The binder covers a broad, helical face of the flagellar protein FliT from a Gammaproteobacteria bacterium. Methionines and aromatic residues give this surface its greasy patches, with acidic and polar side chains between and around them. The binder, a 79-residue miniprotein, lays its first and third helices across it. The structures and effects described here are a model's predictions, plausible but never measured.

Target sequence: MAVISPQFHAQNILGLSHEMYAQAEQGNWAIFSELEAKRQKIITLLFAYPHIEVVLEELASTLSQVMAIDNKSMMLGEKEKQRLVGEMAGLKLHRQVAQVYQFVSMN

Starting binder: RRDDDDEESLEELAELSRRLFRRLERLARRARRRREYDDDPDDDDDEDDDEGIVIKNEILRFFESLRPKYKEVFSIILR

Structure prediction before any mutation:
Amino acid sequence: MAVISPQFHAQNILGLSHEMYAQAEQGNWAIFSELEAKRQKIITLLFAYPHIEVVLEELASTLSQVMAIDNKSMMLGEKEKQRLVGEMAGLKLHRQVAQVYQFVSMN
Amino acid sequence: RRDDDDEESLEELAELSRRLFRRLERLARRARRRREYDDDPDDDDDEDDDEGIVIKNEILRFFESLRPKYKEVFSIILR
Repeated sequence: MAVISPQFHAQNILGLSHEMYAQAEQGNWAIFSELEAKRQKIITLLFAYPHIEVVLEELASTLSQVMAIDNKSMMLGEKEKQRLVGEMAGLKLHRQVAQVYQFVSMN
Repeated sequence: RRDDDDEESLEELAELSRRLFRRLERLARRARRRREYDDDPDDDDDEDDDEGIVIKNEILRFFESLRPKYKEVFSIILR
């Protein structure tokens, strides 16, 4: 196994972030959630590295890419959330409209 | 059924990311200038030490702020 270096951890974080986005694009949100939890553990290990602030300049490009990917993943998550909320509201509306028709025709 | 709050939240996340990206780029540029100069110790040292720690903490805050947002998304999508 590779030596535990901040650069190695940062690359693992980036790889997981790419995989997360790919799963979000495919609608595989359960797998996304598992990957996010795994990534969070590695983020914790990275920032537990002594004097990590000294090497942040070397990690800058990688971490910037991770943040950009997270913005895209969150946008997909919000879009899917809005879609599901809209579909559930639509199903309730259809039942409510049917009940209104039945009520009106009885009166 | 307004999505103004959701659109505003996404913009805030993007703005935070842009600020952090700019800070990281400045840190990288300063490190390159130090290697060229060898030494510039007297007037600017305090800011460089504090900036690294501030950036570290801001990155951690970015990831910590994401966790409840993802958890909210998961609770709706997976339920």

We begin with phenylalanine in place of the binder's Leu13 and aspartate in place of Arg67, and the predicted interaction is greatly weakened. Leu13 rested against FliT's Asn71 and Met74, and Arg67 against its Gln40. The variant cannot be placed reliably, so there are no new contacts to explain the loss, and the starting design stays.

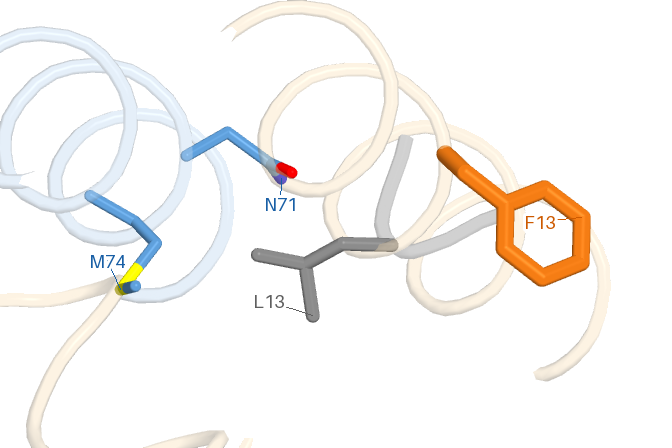
Phenylalanine in place of Leu13, overlaid on the earlier pose, with the old side chain gray, the new one orange and target Asn71 and Met74 blue. Each close-up shows one of several predicted models, with close polar atoms joined by dashes; only those that persist from model to model count as bonds in the text.

Valine in place of Leu10 is evaluated with tyrosine in place of Phe62, and the prediction is favorable. The ring at 62 still lies against FliT's Met67 and Asp70, and now hydrogen bonds to its Asn71 and Met67 backbone. Val10 keeps target Met74 and Glu78 but loses Met75. The new hydroxyl is the likelier benefit, though neither substitution is tested alone. Both carry forward.

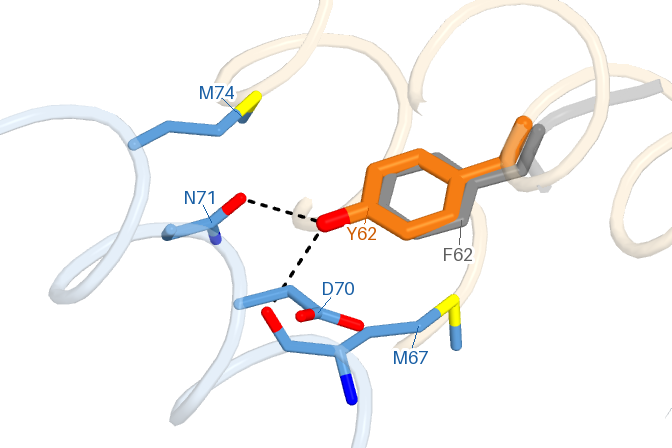
Tyrosine in place of Phe62, with target Met67, Asp70, Asn71 and Met74.

With phenylalanine in place of Ala28 and arginine in place of Ile55, the binder should hold far less tightly than the best design so far. Ala28 only grazed FliT's Glu57 and Ala60, while Ile55 sat on its Leu56. No trustworthy pose emerges, so crowding by the ring or burial of the charge can only be guesses.

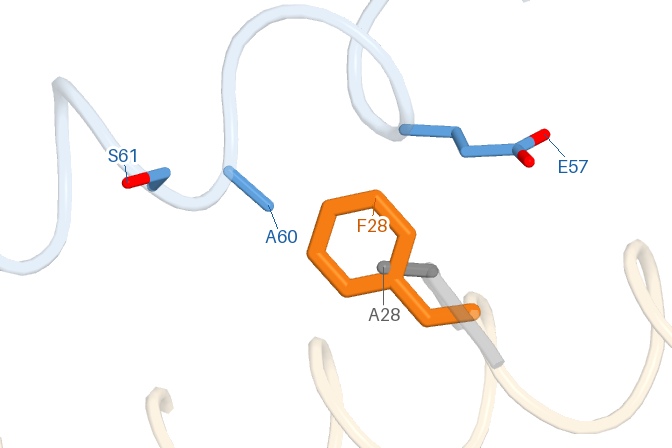
Phenylalanine in place of Ala28, with target Glu57, Ala60 and Ser61.

Once leucine stands in place of Ile59 and lysine in place of Phe74, modelled binding is much as before. Leu59 adds FliT's Leu56 and Met67 to the contact with Phe47, but Lys74 gives up target Phe32, and the binder's tail sheds contacts too. Gains and losses may cancel, and neither substitution is kept.

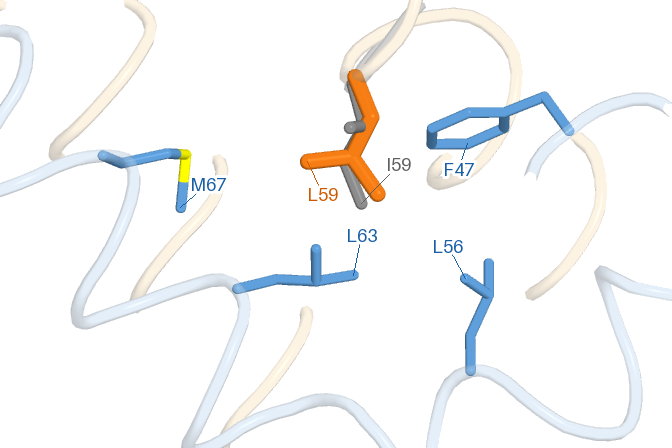
Leucine in place of Ile59, with target Phe47, Leu56, Leu63 and Met67.

For leucine in place of Val10 and valine in place of Leu13, affinity is estimated to be lower than that of the best design so far. Leu10 keeps FliT's Glu78 but loses Met74, and position 13 no longer even brushes that methionine. Poorer cover of this greasy side chain may be the cost.

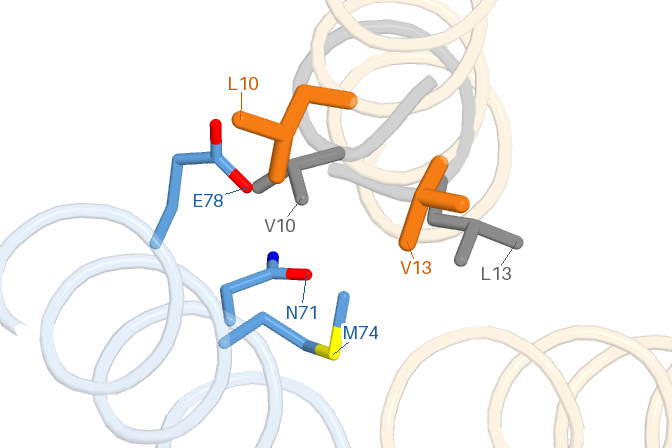
Leucine in place of Val10 and valine in place of Leu13, with target Asn71, Met74 and Glu78.

In the variant with leucine in place of Tyr62 and tyrosine in place of Leu66, the computed interaction is weakened. Leu62 still touches FliT's Met67 but cannot make the hydroxyl's hydrogen bonds. Tyr66 meets target Asp70 and Met74 just as leucine did, so suspicion falls mainly on position 62.

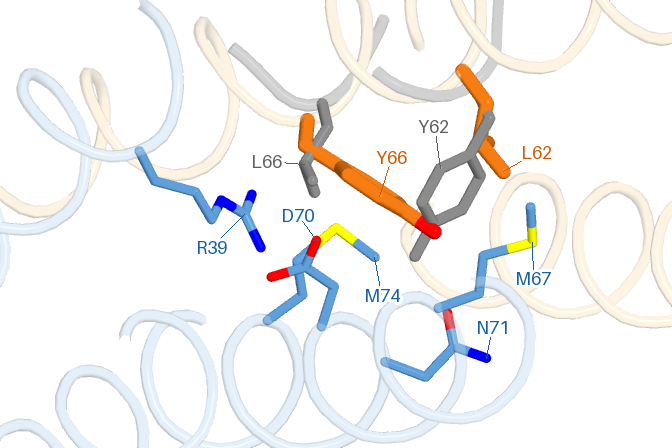
Leucine in place of Tyr62 and tyrosine in place of Leu66, with target Met67, Asp70, Asn71 and Met74.

The next step tests phenylalanine in place of Leu66 and glycine in place of Arg79, and the prediction is strongly unfavorable. Phe66 reaches beyond FliT's Asp70 and Met74 to Met20 and Glu36, but the binder's Tyr62 trades its backbone hydrogen bond for one to target Asp70. Position 79 has no lasting contact either way. The larger ring may nudge its neighbors out of position.

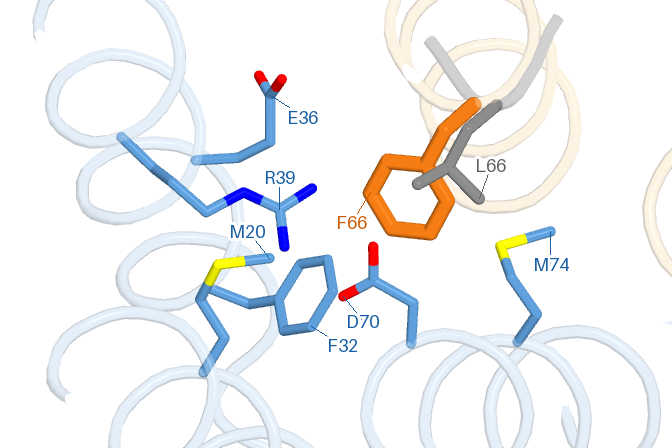
Phenylalanine in place of Leu66, with target Met20, Glu36, Asp70 and Met74.

A variant with valine in place of Leu13 and tyrosine in place of Leu27 is expected to bind less tightly than the best design so far. Val13 settles against FliT's Met74, which leucine only skimmed, but position 27 keeps target Leu56 while losing Glu57. The binder's Tyr62 also slips off target Asp70. These small shifts do not single out a cause.

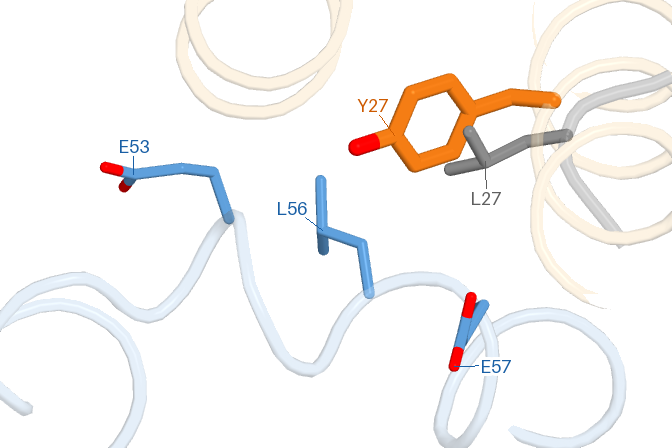
Tyrosine in place of Leu27, with target Glu53, Leu56 and Glu57.

With lysine in place of Gly52 and serine in place of Arg67, the binder is predicted to hold about as before. Where glycine hardly reached FliT, Lys52 lies along its Glu53, Leu56 and Glu57, forming a salt bridge with the last. Ser67 loses target Gln40 and exchanges a salt bridge to Glu36 for a hydrogen bond. One ion pair may offset the other, and the best design so far stands.

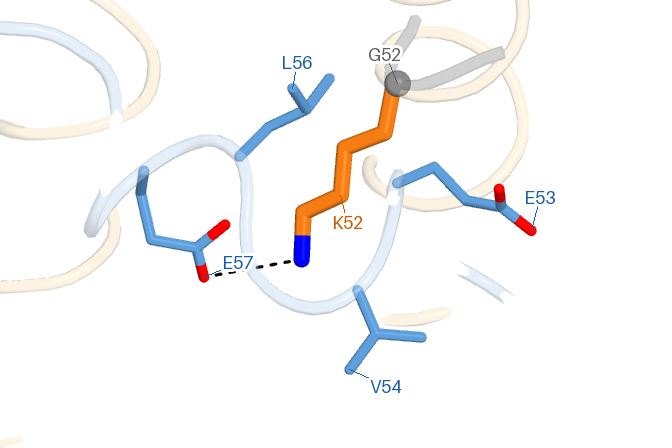
Lysine in place of Gly52, with target Glu53, Leu56 and Glu57.

Valine in place of Ala31 and histidine in place of Arg34 give a lower estimated affinity. Val31 touches FliT's Glu57 as alanine did, but the shorter, largely neutral histidine loses arginine's salt bridge to that glutamate, which probably explains the drop.

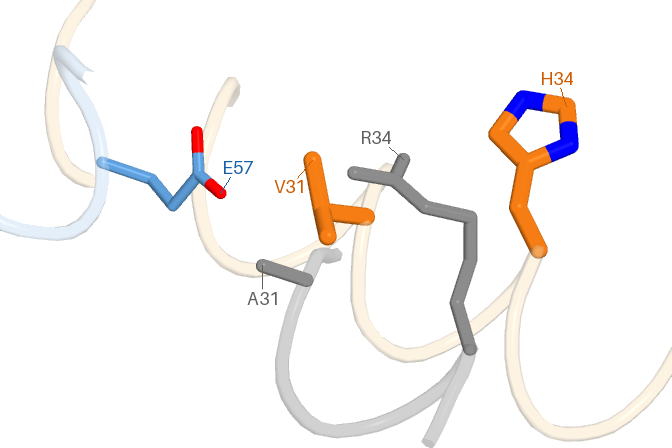
Valine in place of Ala31 and histidine in place of Arg34, with target Glu57.

In the variant with lysine in place of Ser17 and asparagine in place of Tyr62, the modelled interaction is much weaker. Lys17 still hydrogen bonds to FliT's Asn71 but leaves Met67. Asn62 scarcely reaches that methionine and makes none of tyrosine's hydrogen bonds, suggesting that polarity is little use here without the ring's reach.

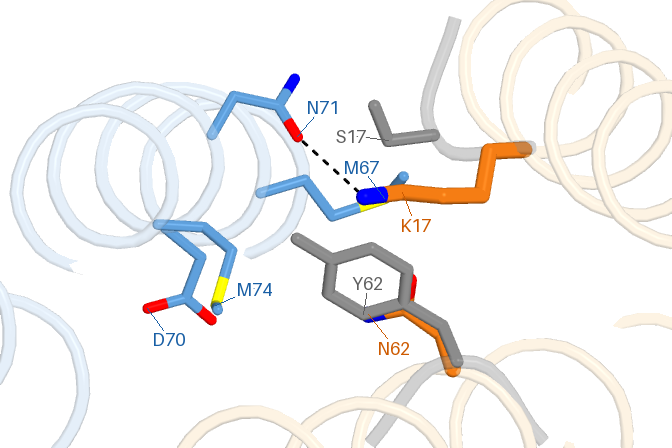
Lysine in place of Ser17 and asparagine in place of Tyr62, with target Met67, Asp70 and Asn71.

Isoleucine in place of Ala14 is assessed with methionine in place of Leu60, and the computed verdict is favorable. Alanine hardly met FliT's Asn71, whereas isoleucine lies against both Asn71 and Met75. Met60 takes over leucine's contact with target Phe47. Filling the space at 14 is the more visible gain, though Met60 may contribute. Both join the best design so far.

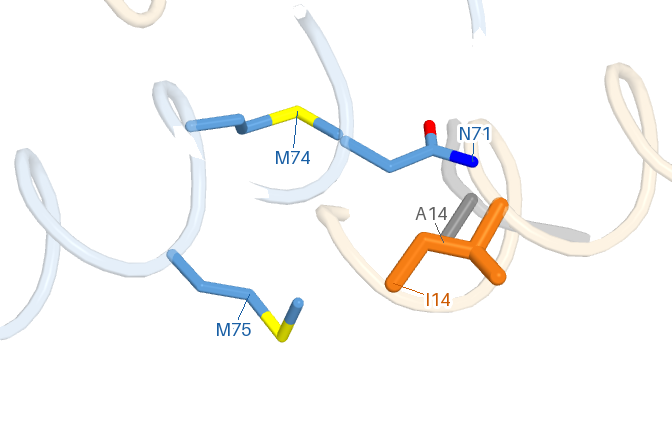
Isoleucine in place of Ala14, with target Asn71, Met74 and Met75.

Threonine in place of Ile14 and glutamate in place of Leu66 should, by prediction, bind far less tightly. Thr14 keeps FliT's Asn71 but loses Met75, and Glu66 abandons target Asp70 and Met74. A carboxylate so near that aspartate is plausibly repelled. The binder's Tyr62 also loses its bond to the target backbone.

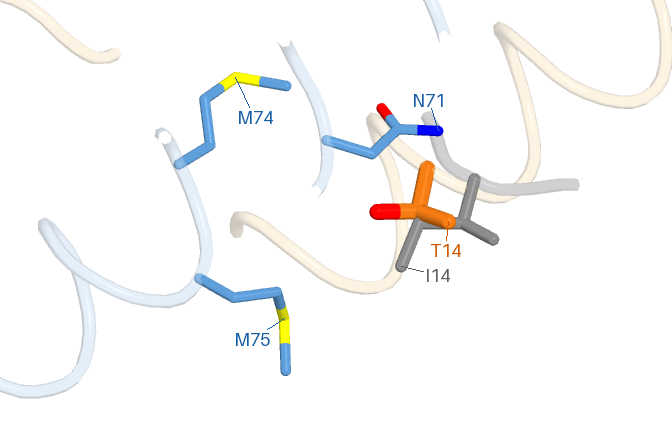
Threonine in place of Ile14, with target Asn71, Met74 and Met75.

Once methionine is put in place of Leu13 and lysine in place of Leu24, predicted binding is far looser. Position 13 moves from FliT's Met74 to its Met67, Ala68 and Asn71, and position 24 from its Ala60 to Glu57. The binder's first helix appears to slide, perhaps as lysine seeks an acidic partner, and Ile14 loses its hold.

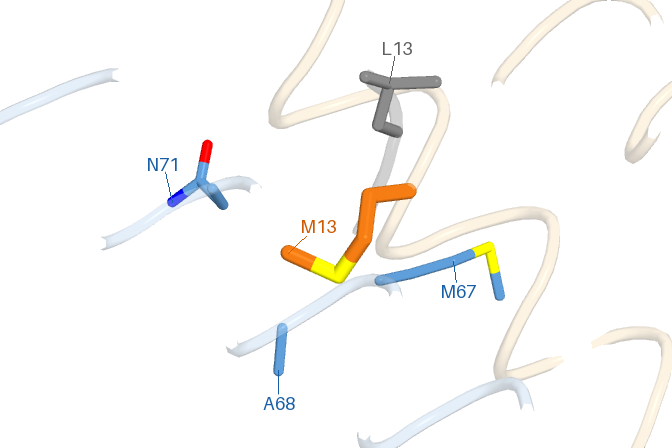
Methionine in place of Leu13, with the old binder overlaid on the new pose beside target Met67, Ala68 and Asn71.

With tyrosine in place of Lys69 and phenylalanine in place of Tyr70, estimated affinity is far below that of the best design so far. Tyr69 stays on FliT's Met74 and adds hydrogen bonds to that residue's backbone and to Glu78. Phe70, however, loses the hydrogen bonds to target Asp70 and the contacts with Met20 and Glu36. The missing hydroxyl seems to outweigh the new one.

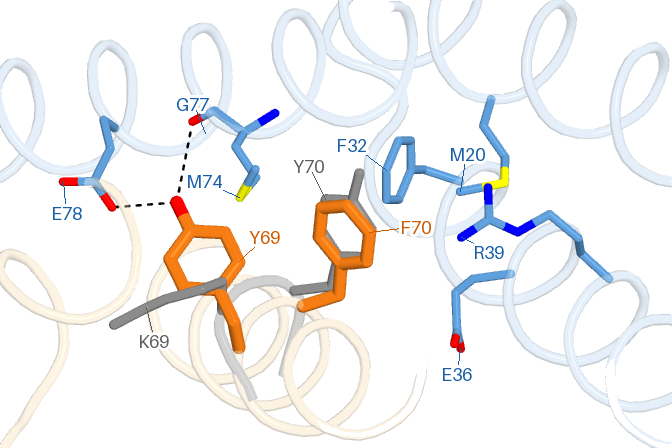
Tyrosine in place of Lys69 and phenylalanine in place of Tyr70, with target Met20, Phe32, Glu36, Met74 and Glu78.

In the variant with glutamate in place of Ile14 and proline in place of Leu66, the predicted interaction is severely weakened. Position 14 lets go of FliT's Asn71 and Met75, and position 66 of its Asp70 and Met74. Charge probably suits the first site poorly, and proline may distort the binder's third helix.

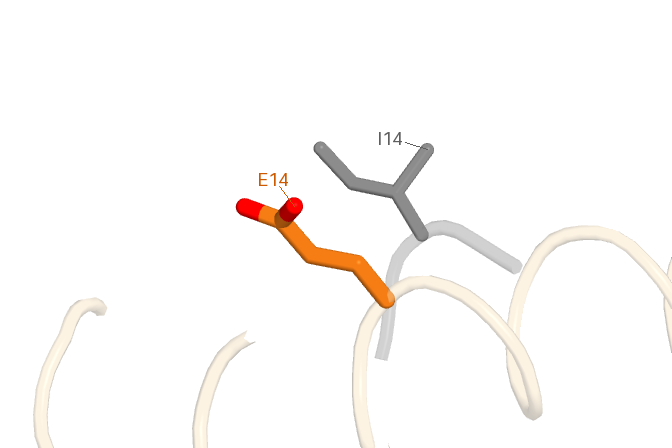
Glutamate in place of Ile14, with the old binder overlaid on the new pose.

The best design overall carries valine in place of Leu10, isoleucine in place of Ala14, methionine in place of Leu60 and tyrosine in place of Phe62. It is predicted to be far better than the start, with a confidently modelled interface.

Final binder: RRDDDDEESVEELIELSRRLFRRLERLARRARRRREYDDDPDDDDDEDDDEGIVIKNEIMRYFESLRPKYKEVFSIILR

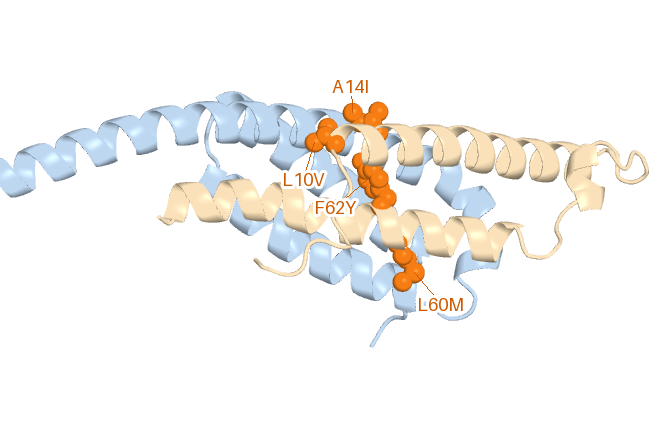
The final complex, with FliT pale blue, the binder pale orange and side chains that differ from the start as orange spheres.

The predictions favor a binder that covers FliT's methionines while satisfying the polar groups between them, although paired substitutions leave each position's share an inference. On the binder's third helix, that means tyrosine at 62, bonding to target Asn71 and the Met67 backbone, and tyrosine at 70, bonding to target Asp70. Leucine suits position 66 between them, and hydrophobic side chains at 59 and 60 cover target Phe47. On the first helix, the favored arrangement has aliphatic residues at 10, 13 and 14 over target Met74 and Met75, leucine at 24, and arginine at 34 to pair with target Glu57.

The predictions argue against aromatic, acidic or proline residues at 66, polar or charged ones at 14, lysine at 24, and giving up either tyrosine. Extra contacts seem to be worth little when they displace the ones already anchoring the helices.